# Design review: a nanobody against an archaeal DUF2769 protein

The starting design is a 116-residue nanobody (VHH) that sits against a DUF2769 domain-containing protein from Archaea, using both its CDR loops and part of its framework. All structures and binding effects here are computational predictions, not measurements.

Target sequence, possibly one domain of the protein: MNKGLESKVPFIVENITRCMCPGCPVQTGSQCVNEKLGKLDEVMKNVSEGKAPKPEDVPGVYCSSGIAMCSDLDPSQVCICGSCAVWRDHNLVNGKPVYYFCQNGKAQ

Starting binder: QVQLQESGGGLVQAGGSLRLSCVASGRTGSDYISVWFRQAPGKERKFVAAIKDERTSYAESVKGRFTISRDNAKNTVHLQMNSLKPEDTAVYYCHSFFSRDEDDYWGKGTQVTVSS

Structure prediction before any mutation:
Amino acid sequence: MNKGLESKVPFIVENITRCMCPGCPVQTGSQCVNEKLGKLDEVMKNVSEGKAPKPEDVPGVYCSSGIAMCSDLDPSQVCICGSCAVWRDHNLVNGKPVYYFCQNGKAQ
Amino acid sequence: QVQLQESGGGLVQAGGSLRLSCVASGRTGSDYISVWFRQAPGKERKFVAAIKDERTSYAESVKGRFTISRDNAKNTVHLQMNSLKPEDTAVYYCHSFFSRDEDDYWGKGTQVTVSS
Repeated sequence: MNKGLESKVPFIVENITRCMCPGCPVQTGSQCVNEKLGKLDEVMKNVSEGKAPKPEDVPGVYCSSGIAMCSDLDPSQVCICGSCAVWRDHNLVNGKPVYYFCQNGKAQ
Repeated sequence: QVQLQESGGGLVQAGGSLRLSCVASGRTGSDYISVWFRQAPGKERKFVAAIKDERTSYAESVKGRFTISRDNAKNTVHLQMNSLKPEDTAVYYCHSFFSRDEDDYWGKGTQVTVSS
């Protein structure tokens, strides 16, 4: 089993739908992210039909999946992870990193 | 106990202005991130603006029209809303949180209604 792929935050539909990253100012100015947002309805339809969601198709839940694949994010913007229910429910305030998972990696 | 109280909402004509305030009371320090969200009926709560220290961020739909600011001496965050449009109609919520603290509070919201 690939224990290195397990995450403190599960990459599951519940967390994808609750995630605030799609609206986060760190990434909403990214053309790369905007293209993924444009396809997100199709991705979620495939998931509802039984396909596992892939981190590369979801512009969010970086606390689960790690550093964003889009390279044009703007980390000078304010991170709003502290307002996120996923962040709160998994006590990420006490982990590492605490914010900016899209830049710093998944929650440990 | 920390409480957040929004004020400044109301009914305004399109093109008009409103200034929202969010006052923190209790044992709140000055080192917090403050965020304004808004929620139209039947819609998801959406990000409007955030401030951390001197850094500010805005939703694309409000850039150039809204300005967030903070008065640390009064523990108050403001949202200046200019050139208001009917689509800005929503309940506006103030939220604040600290990096390593349990203080994570939402205000009760203030209604903003923009008539055409």

Numbering is sequential along each chain and follows no antibody scheme. The binder's CDR2 gathers around target V78: A50, K52, R55 and S57 all rest against it, while R55 and S57 also hydrogen-bond to the target's S76–V78 stretch. Binder V35, F37 and F47 together cover target M20, P25, I80 and S83. In CDR3, H95 hydrogen-bonds to target S83, F97 lies against target G82 and Y99, and D104 forms a salt bridge with target R88.

Each candidate makes one replacement in the reference, the best design so far, which is initially the starting design. Replacements are always in the binder.

## T56N

T56N in CDR2 leaves predicted affinity essentially unchanged, and the starting design remains the reference. Threonine and asparagine both only graze target Q77 and V78, so exchanging these small polar side chains probably alters little at the interface.

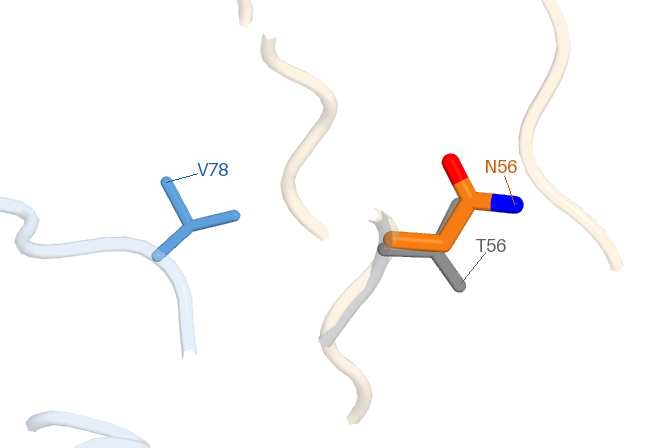
T56N beside target V78, with the old side chain in gray, the new one in orange and the target residue in blue. Here and below, any dashes link polar atoms that lie close in one sampled model; the description keeps to bonds found in a majority of the models.

## R100G

The R100G candidate scores about level with the reference and is not carried forward. This CDR3 position has only marginal contact with target V93, whether it holds arginine or glycine. The long, charged side chain appears dispensable.

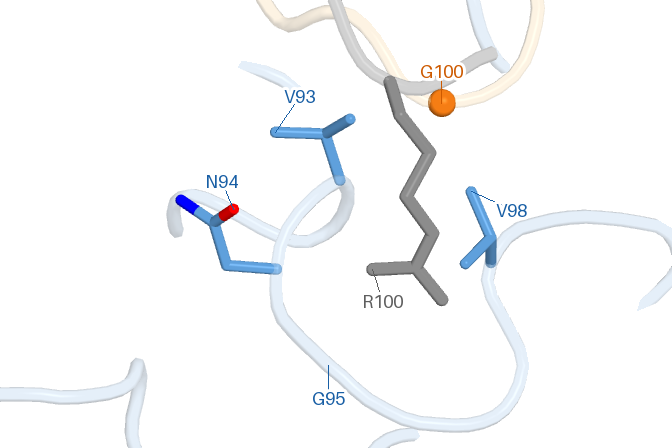
R100G with target V93, N94, G95 and V98.

## F98Y

With F98Y in CDR3, predicted affinity is higher, and this candidate becomes the reference. Either ring merely brushes target Y99, but elsewhere the backbone of binder E102 gains a hydrogen bond to target R88. The added hydroxyl may therefore help indirectly, by changing how the loop settles.

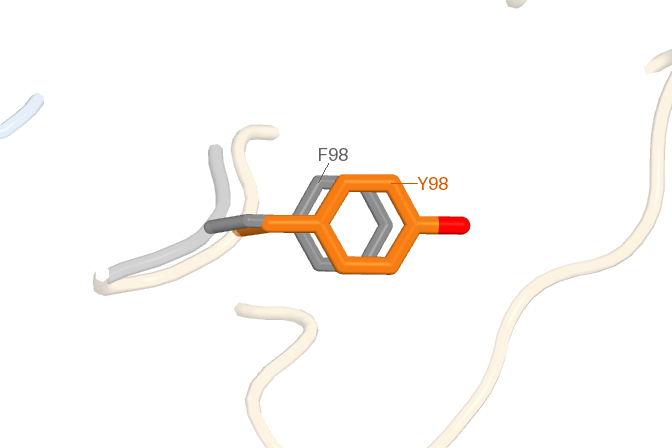
F98Y, with no target residue near enough to draw.

## E102G

E102G in CDR3 scores far below the F98Y reference and is set aside. The glutamate rests against target V93 and bonds through its backbone to target R88, whereas glycine only skims target W87 and V93. Over in CDR2, R55 also loses its hydrogen bond to the backbone of target S76 and its packing against S76 and Q77. This suggests that the disturbance spreads well beyond the replaced residue.

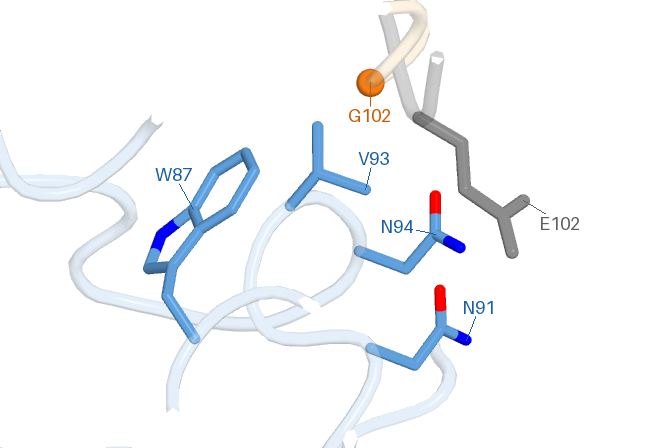
E102G with target W87, N91, V93 and N94.

## S57V

Predicted affinity is far lower with S57V in CDR2, so serine stays. It fits against target P25, Q77 and V78, hydrogen-bonding to Q77 and to the backbone of V78. Valine is branched and has no hydroxyl, which plausibly makes it a poor match for this close polar contact. The candidate has no reliable pose in which to check that explanation.

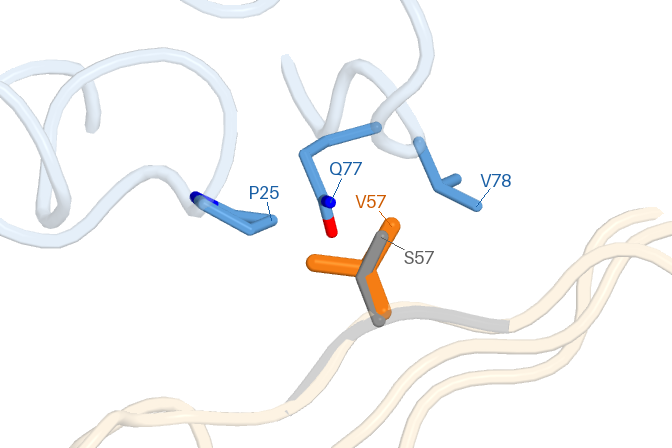
S57V laid onto the reference pose, with target P25, Q77 and V78.

## S57D

S57D also scores far below the reference and is dropped. Its placement is too uncertain to show what becomes of serine's bonds to target Q77 and V78. Polarity alone seems insufficient: aspartate is larger, carries a charge that is costly to bury, and cannot donate a hydrogen bond as a hydroxyl can.

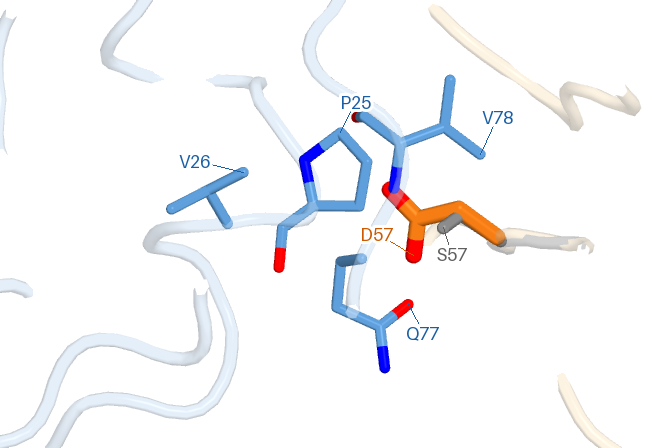
S57D laid onto the reference pose, with target P25, V26, Q77 and V78.

## A50I

The CDR2 replacement A50I gives much lower predicted affinity, and alanine is retained. Its methyl group sits directly against target V78, while the isoleucine candidate cannot be placed with confidence. Although a larger hydrophobic group might suit a valine neighbor chemically, there is probably no room for one.

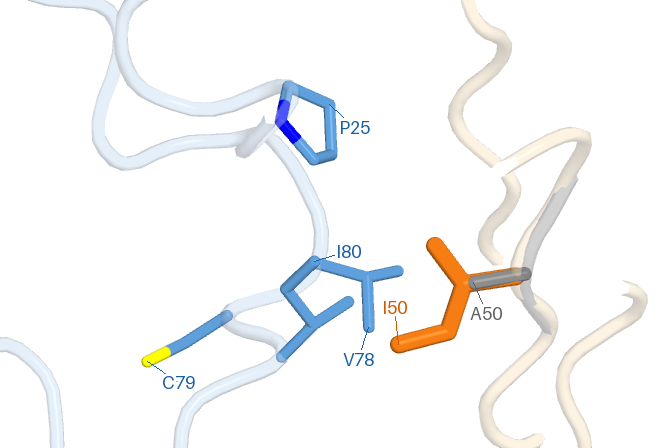
A50I overlaid on the reference pose, with target P25, V78, C79 and I80.

## S57Y

S57Y scores far below the reference, which stays as it is. No dependable pose emerges. Tyrosine has a hydroxyl, but carries it at the end of a large ring that is unlikely to fit where serine meets target P25, Q77 and V78. Together, the valine, aspartate and tyrosine results suggest a need for both small size and a well-placed hydroxyl.

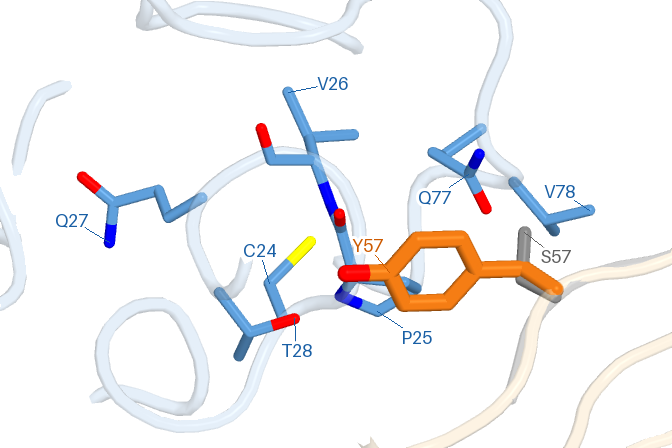
S57Y overlaid on the reference pose, with target C24 through T28, Q77 and V78.

## R100K

Predicted affinity is lower with R100K, and arginine is kept. Arginine lightly touches target V93 and V98, and lysine only V93. Elsewhere, binder F97 gains contact with target I80, while binder K52 loses its contact with target V78. Since glycine is tolerated here, a specific need for arginine is unlikely. The distant shifts may matter, but the local contacts do not explain the result.

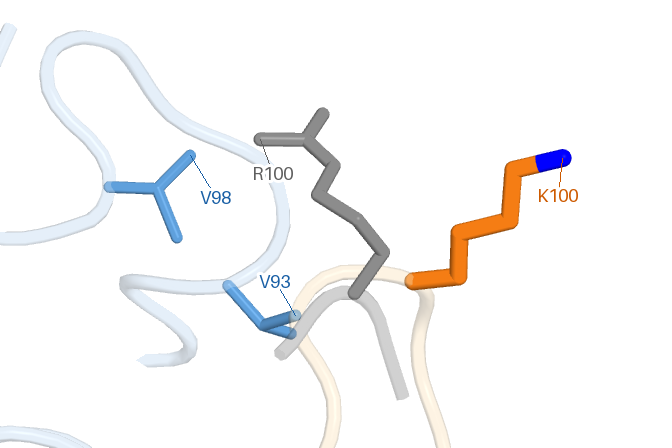
R100K with target V93 and V98.

## K52P

The K52P candidate scores far below the reference and is discarded. Lysine lies against target V78; with proline, the binder's position is unresolved. Proline removes the long side chain, restricts the backbone and lacks an amide hydrogen, so it may both cost that contact and distort CDR2.

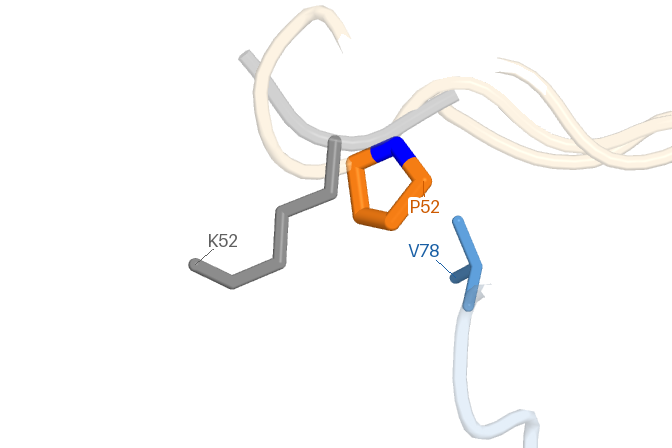
K52P laid onto the reference pose, beside target V78.

## D104N

D104N in CDR3 makes predicted affinity far lower, so aspartate remains. It packs against target R88 and forms a salt bridge with it, whereas the asparagine candidate yields no trustworthy pose. Because asparagine is nearly the same size but neutral, the likeliest cause is loss of the charge pairing.

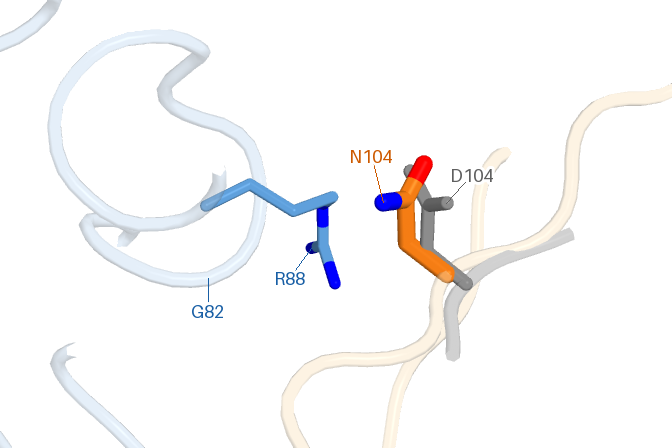
D104N laid onto the reference pose, with target G82 and R88.

## V35A

With V35A in CDR1, the design scores far below the reference, and valine stays. In the reference it only grazes target S83, though it meets target I80 in the starting design. The alanine candidate has no reliable placement. So light a contact does not explain so large a loss; valine may instead support the packing of the binder's own binding face.

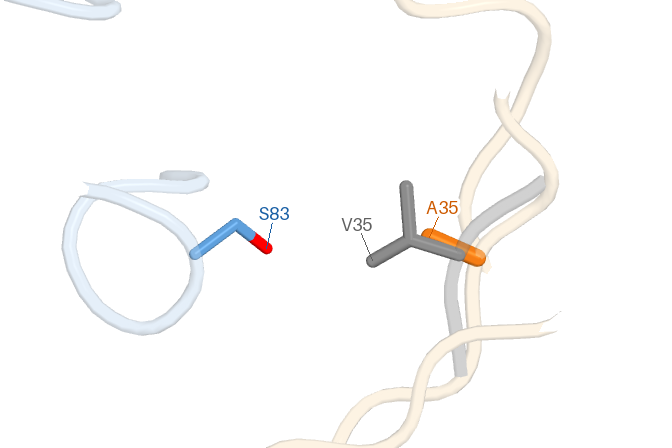
V35A overlaid on the reference pose, beside target S83.

## E102Y

Predicted affinity is much lower for E102Y, which is not adopted. Tyrosine keeps contact with target V93 and adds packing and a hydrogen bond with target N91. However, the backbone bond to target R88 disappears, as does the one from the backbone of binder S99 to target Y99. The new side-chain contacts apparently cannot make up for those of the CDR3 backbone.

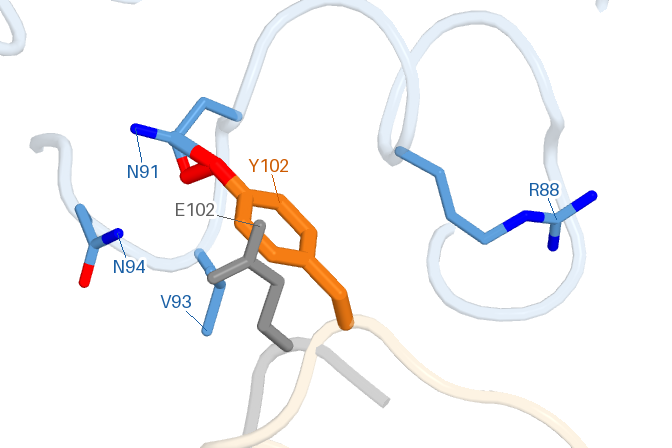
E102Y with target R88, N91, V93 and N94.

## S99E

S99E in CDR3 scores above the reference, and the new reference carries both F98Y and S99E. Like serine, glutamate lies against target Y99 and hydrogen-bonds to it through its own backbone. These unchanged contacts do not account for the gain, which might come from the added charge or a change in the loop's preferred shape.

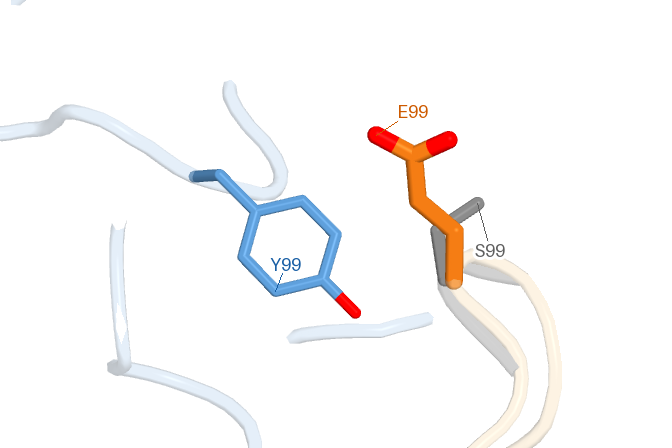
S99E beside target Y99.

## Y32L

Y32L in CDR1 makes no appreciable difference to predicted affinity, and the reference stands. Neither tyrosine nor leucine has a persistent contact with the target, consistent with a position outside the interface.

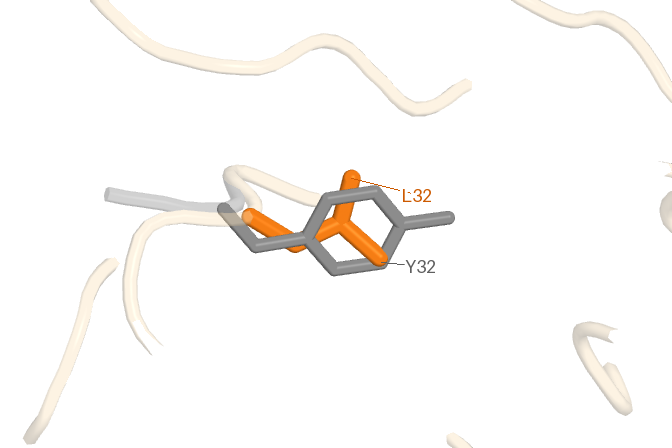
Y32L, with no target residue close enough to show.

## Y98W

The Y98W candidate scores on a par with the reference, so tyrosine is retained. Tryptophan, like tyrosine, makes only glancing contact with target Y99. The larger ring seems to find no additional surface to cover.

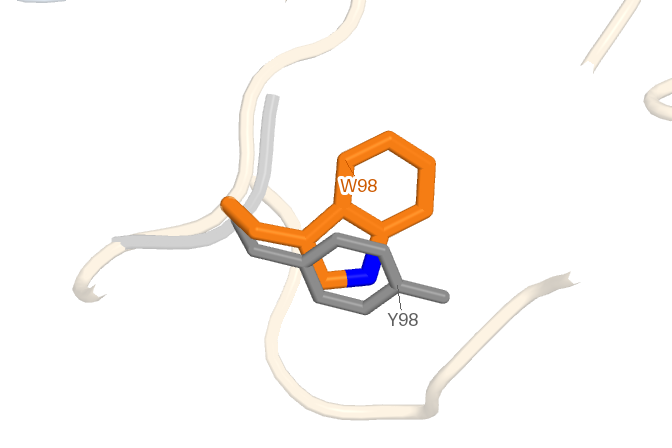
Y98W, with no target residue within drawing distance.

## F97V

Predicted affinity is lower with F97V in CDR3, and the replacement is dropped. Phenylalanine lies against target G82 and Y99, while valine meets target V98 and Y99 with the binder in a different pose. The ring may help seat the binder by filling the space beside G82, which has no side chain of its own.

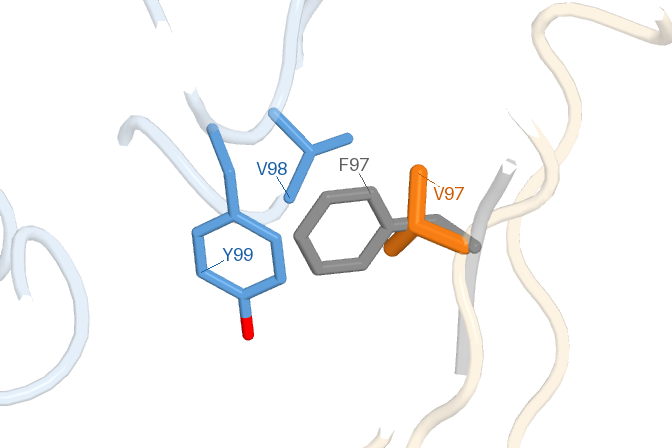
F97V with the reference binder laid onto the new pose, beside target V98 and Y99.

## E99V

E99V scores far below the reference, so glutamate stays. Glutamate has both packing and a backbone hydrogen bond with target Y99, but the valine candidate cannot be positioned reliably. Serine supports the same contacts without a charge, so charge loss alone is an unlikely explanation. Valine's branching near the backbone or its hydrophobicity may disfavor the required loop shape.

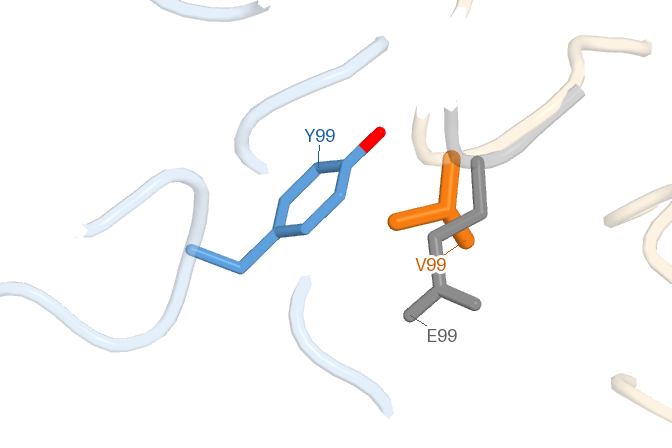
E99V overlaid on the reference pose, beside target Y99.

## E102G alongside F98Y and S99E

Made in the reference that now includes S99E, E102G gives higher predicted affinity and is carried forward. Here binder E102 only skims target R88, N91 and V93, and glycine restores the backbone hydrogen bond to R88.

The same replacement scores far below its reference when position 99 is serine, where E102 already has that bond and packs against target V93. With S99E present, E102 seems to have little left to lose, and glycine's flexibility may let the backbone reach the arginine.

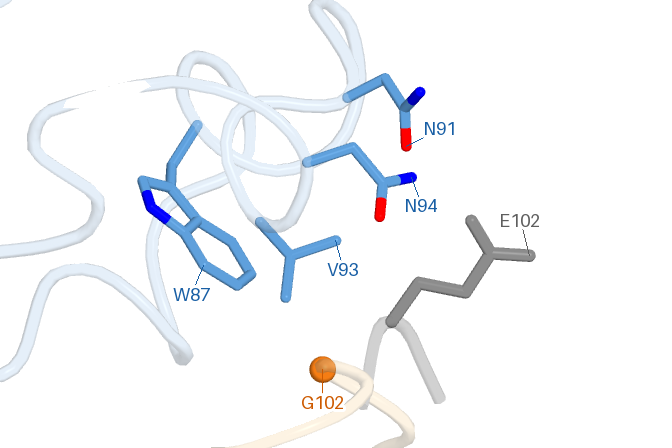
E102G in the S99E background, with target W87, N91, V93 and N94.

## The resulting design: F98Y, S99E and E102G

The best design overall combines these three CDR3 replacements. It scores far above the starting design, and its interface is predicted with confidence.

Final binder: QVQLQESGGGLVQAGGSLRLSCVASGRTGSDYISVWFRQAPGKERKFVAAIKDERTSYAESVKGRFTISRDNAKNTVHLQMNSLKPEDTAVYYCHSFYERDGDDYWGKGTQVTVSS

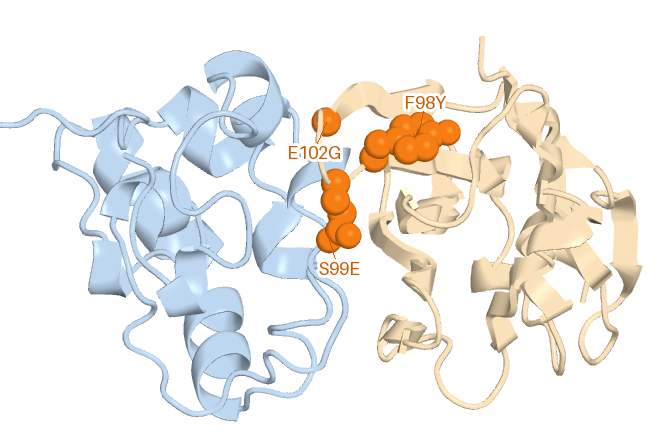
The whole final complex, with the target in pale blue, the binder in pale orange and the side chains that differ from the start as orange spheres.

## What this target wants from a binder

The predictions favor a close CDR2 fit around target V78: a small alanine at binder position 50, lysine rather than proline at 52, and serine at 57 to hydrogen-bond with target Q77 and the V78 backbone. Every larger side chain tried at 50 or 57 brings far lower predicted affinity. Valine is also strongly preferred to alanine at binder position 35, next to target I80. The binder's aromatic F37 and F47 and hydrogen-bonding R55 and H95 contribute to the modelled interface too, although no candidate tests them.

In CDR3, the predictions favor a negative charge at 104 opposite target R88, and an aromatic ring at 97 against target I80, G82 and Y99. They also favor a loop whose backbone bonds to target Y99 and R88, best served here by tyrosine at 98, glutamate at 99 and glycine at 102. Tryptophan does about as well at 98 in the background tested, and binder positions 32 and 56 tolerate the replacements tried without gain.

The CDR3 choices predicted to weaken binding are valine at 97 or 99, lysine at 100, tyrosine at 102 and neutral asparagine at 104. Glycine at 102 is favored with glutamate at 99 and strongly disfavored with serine there, so these two positions are best chosen together.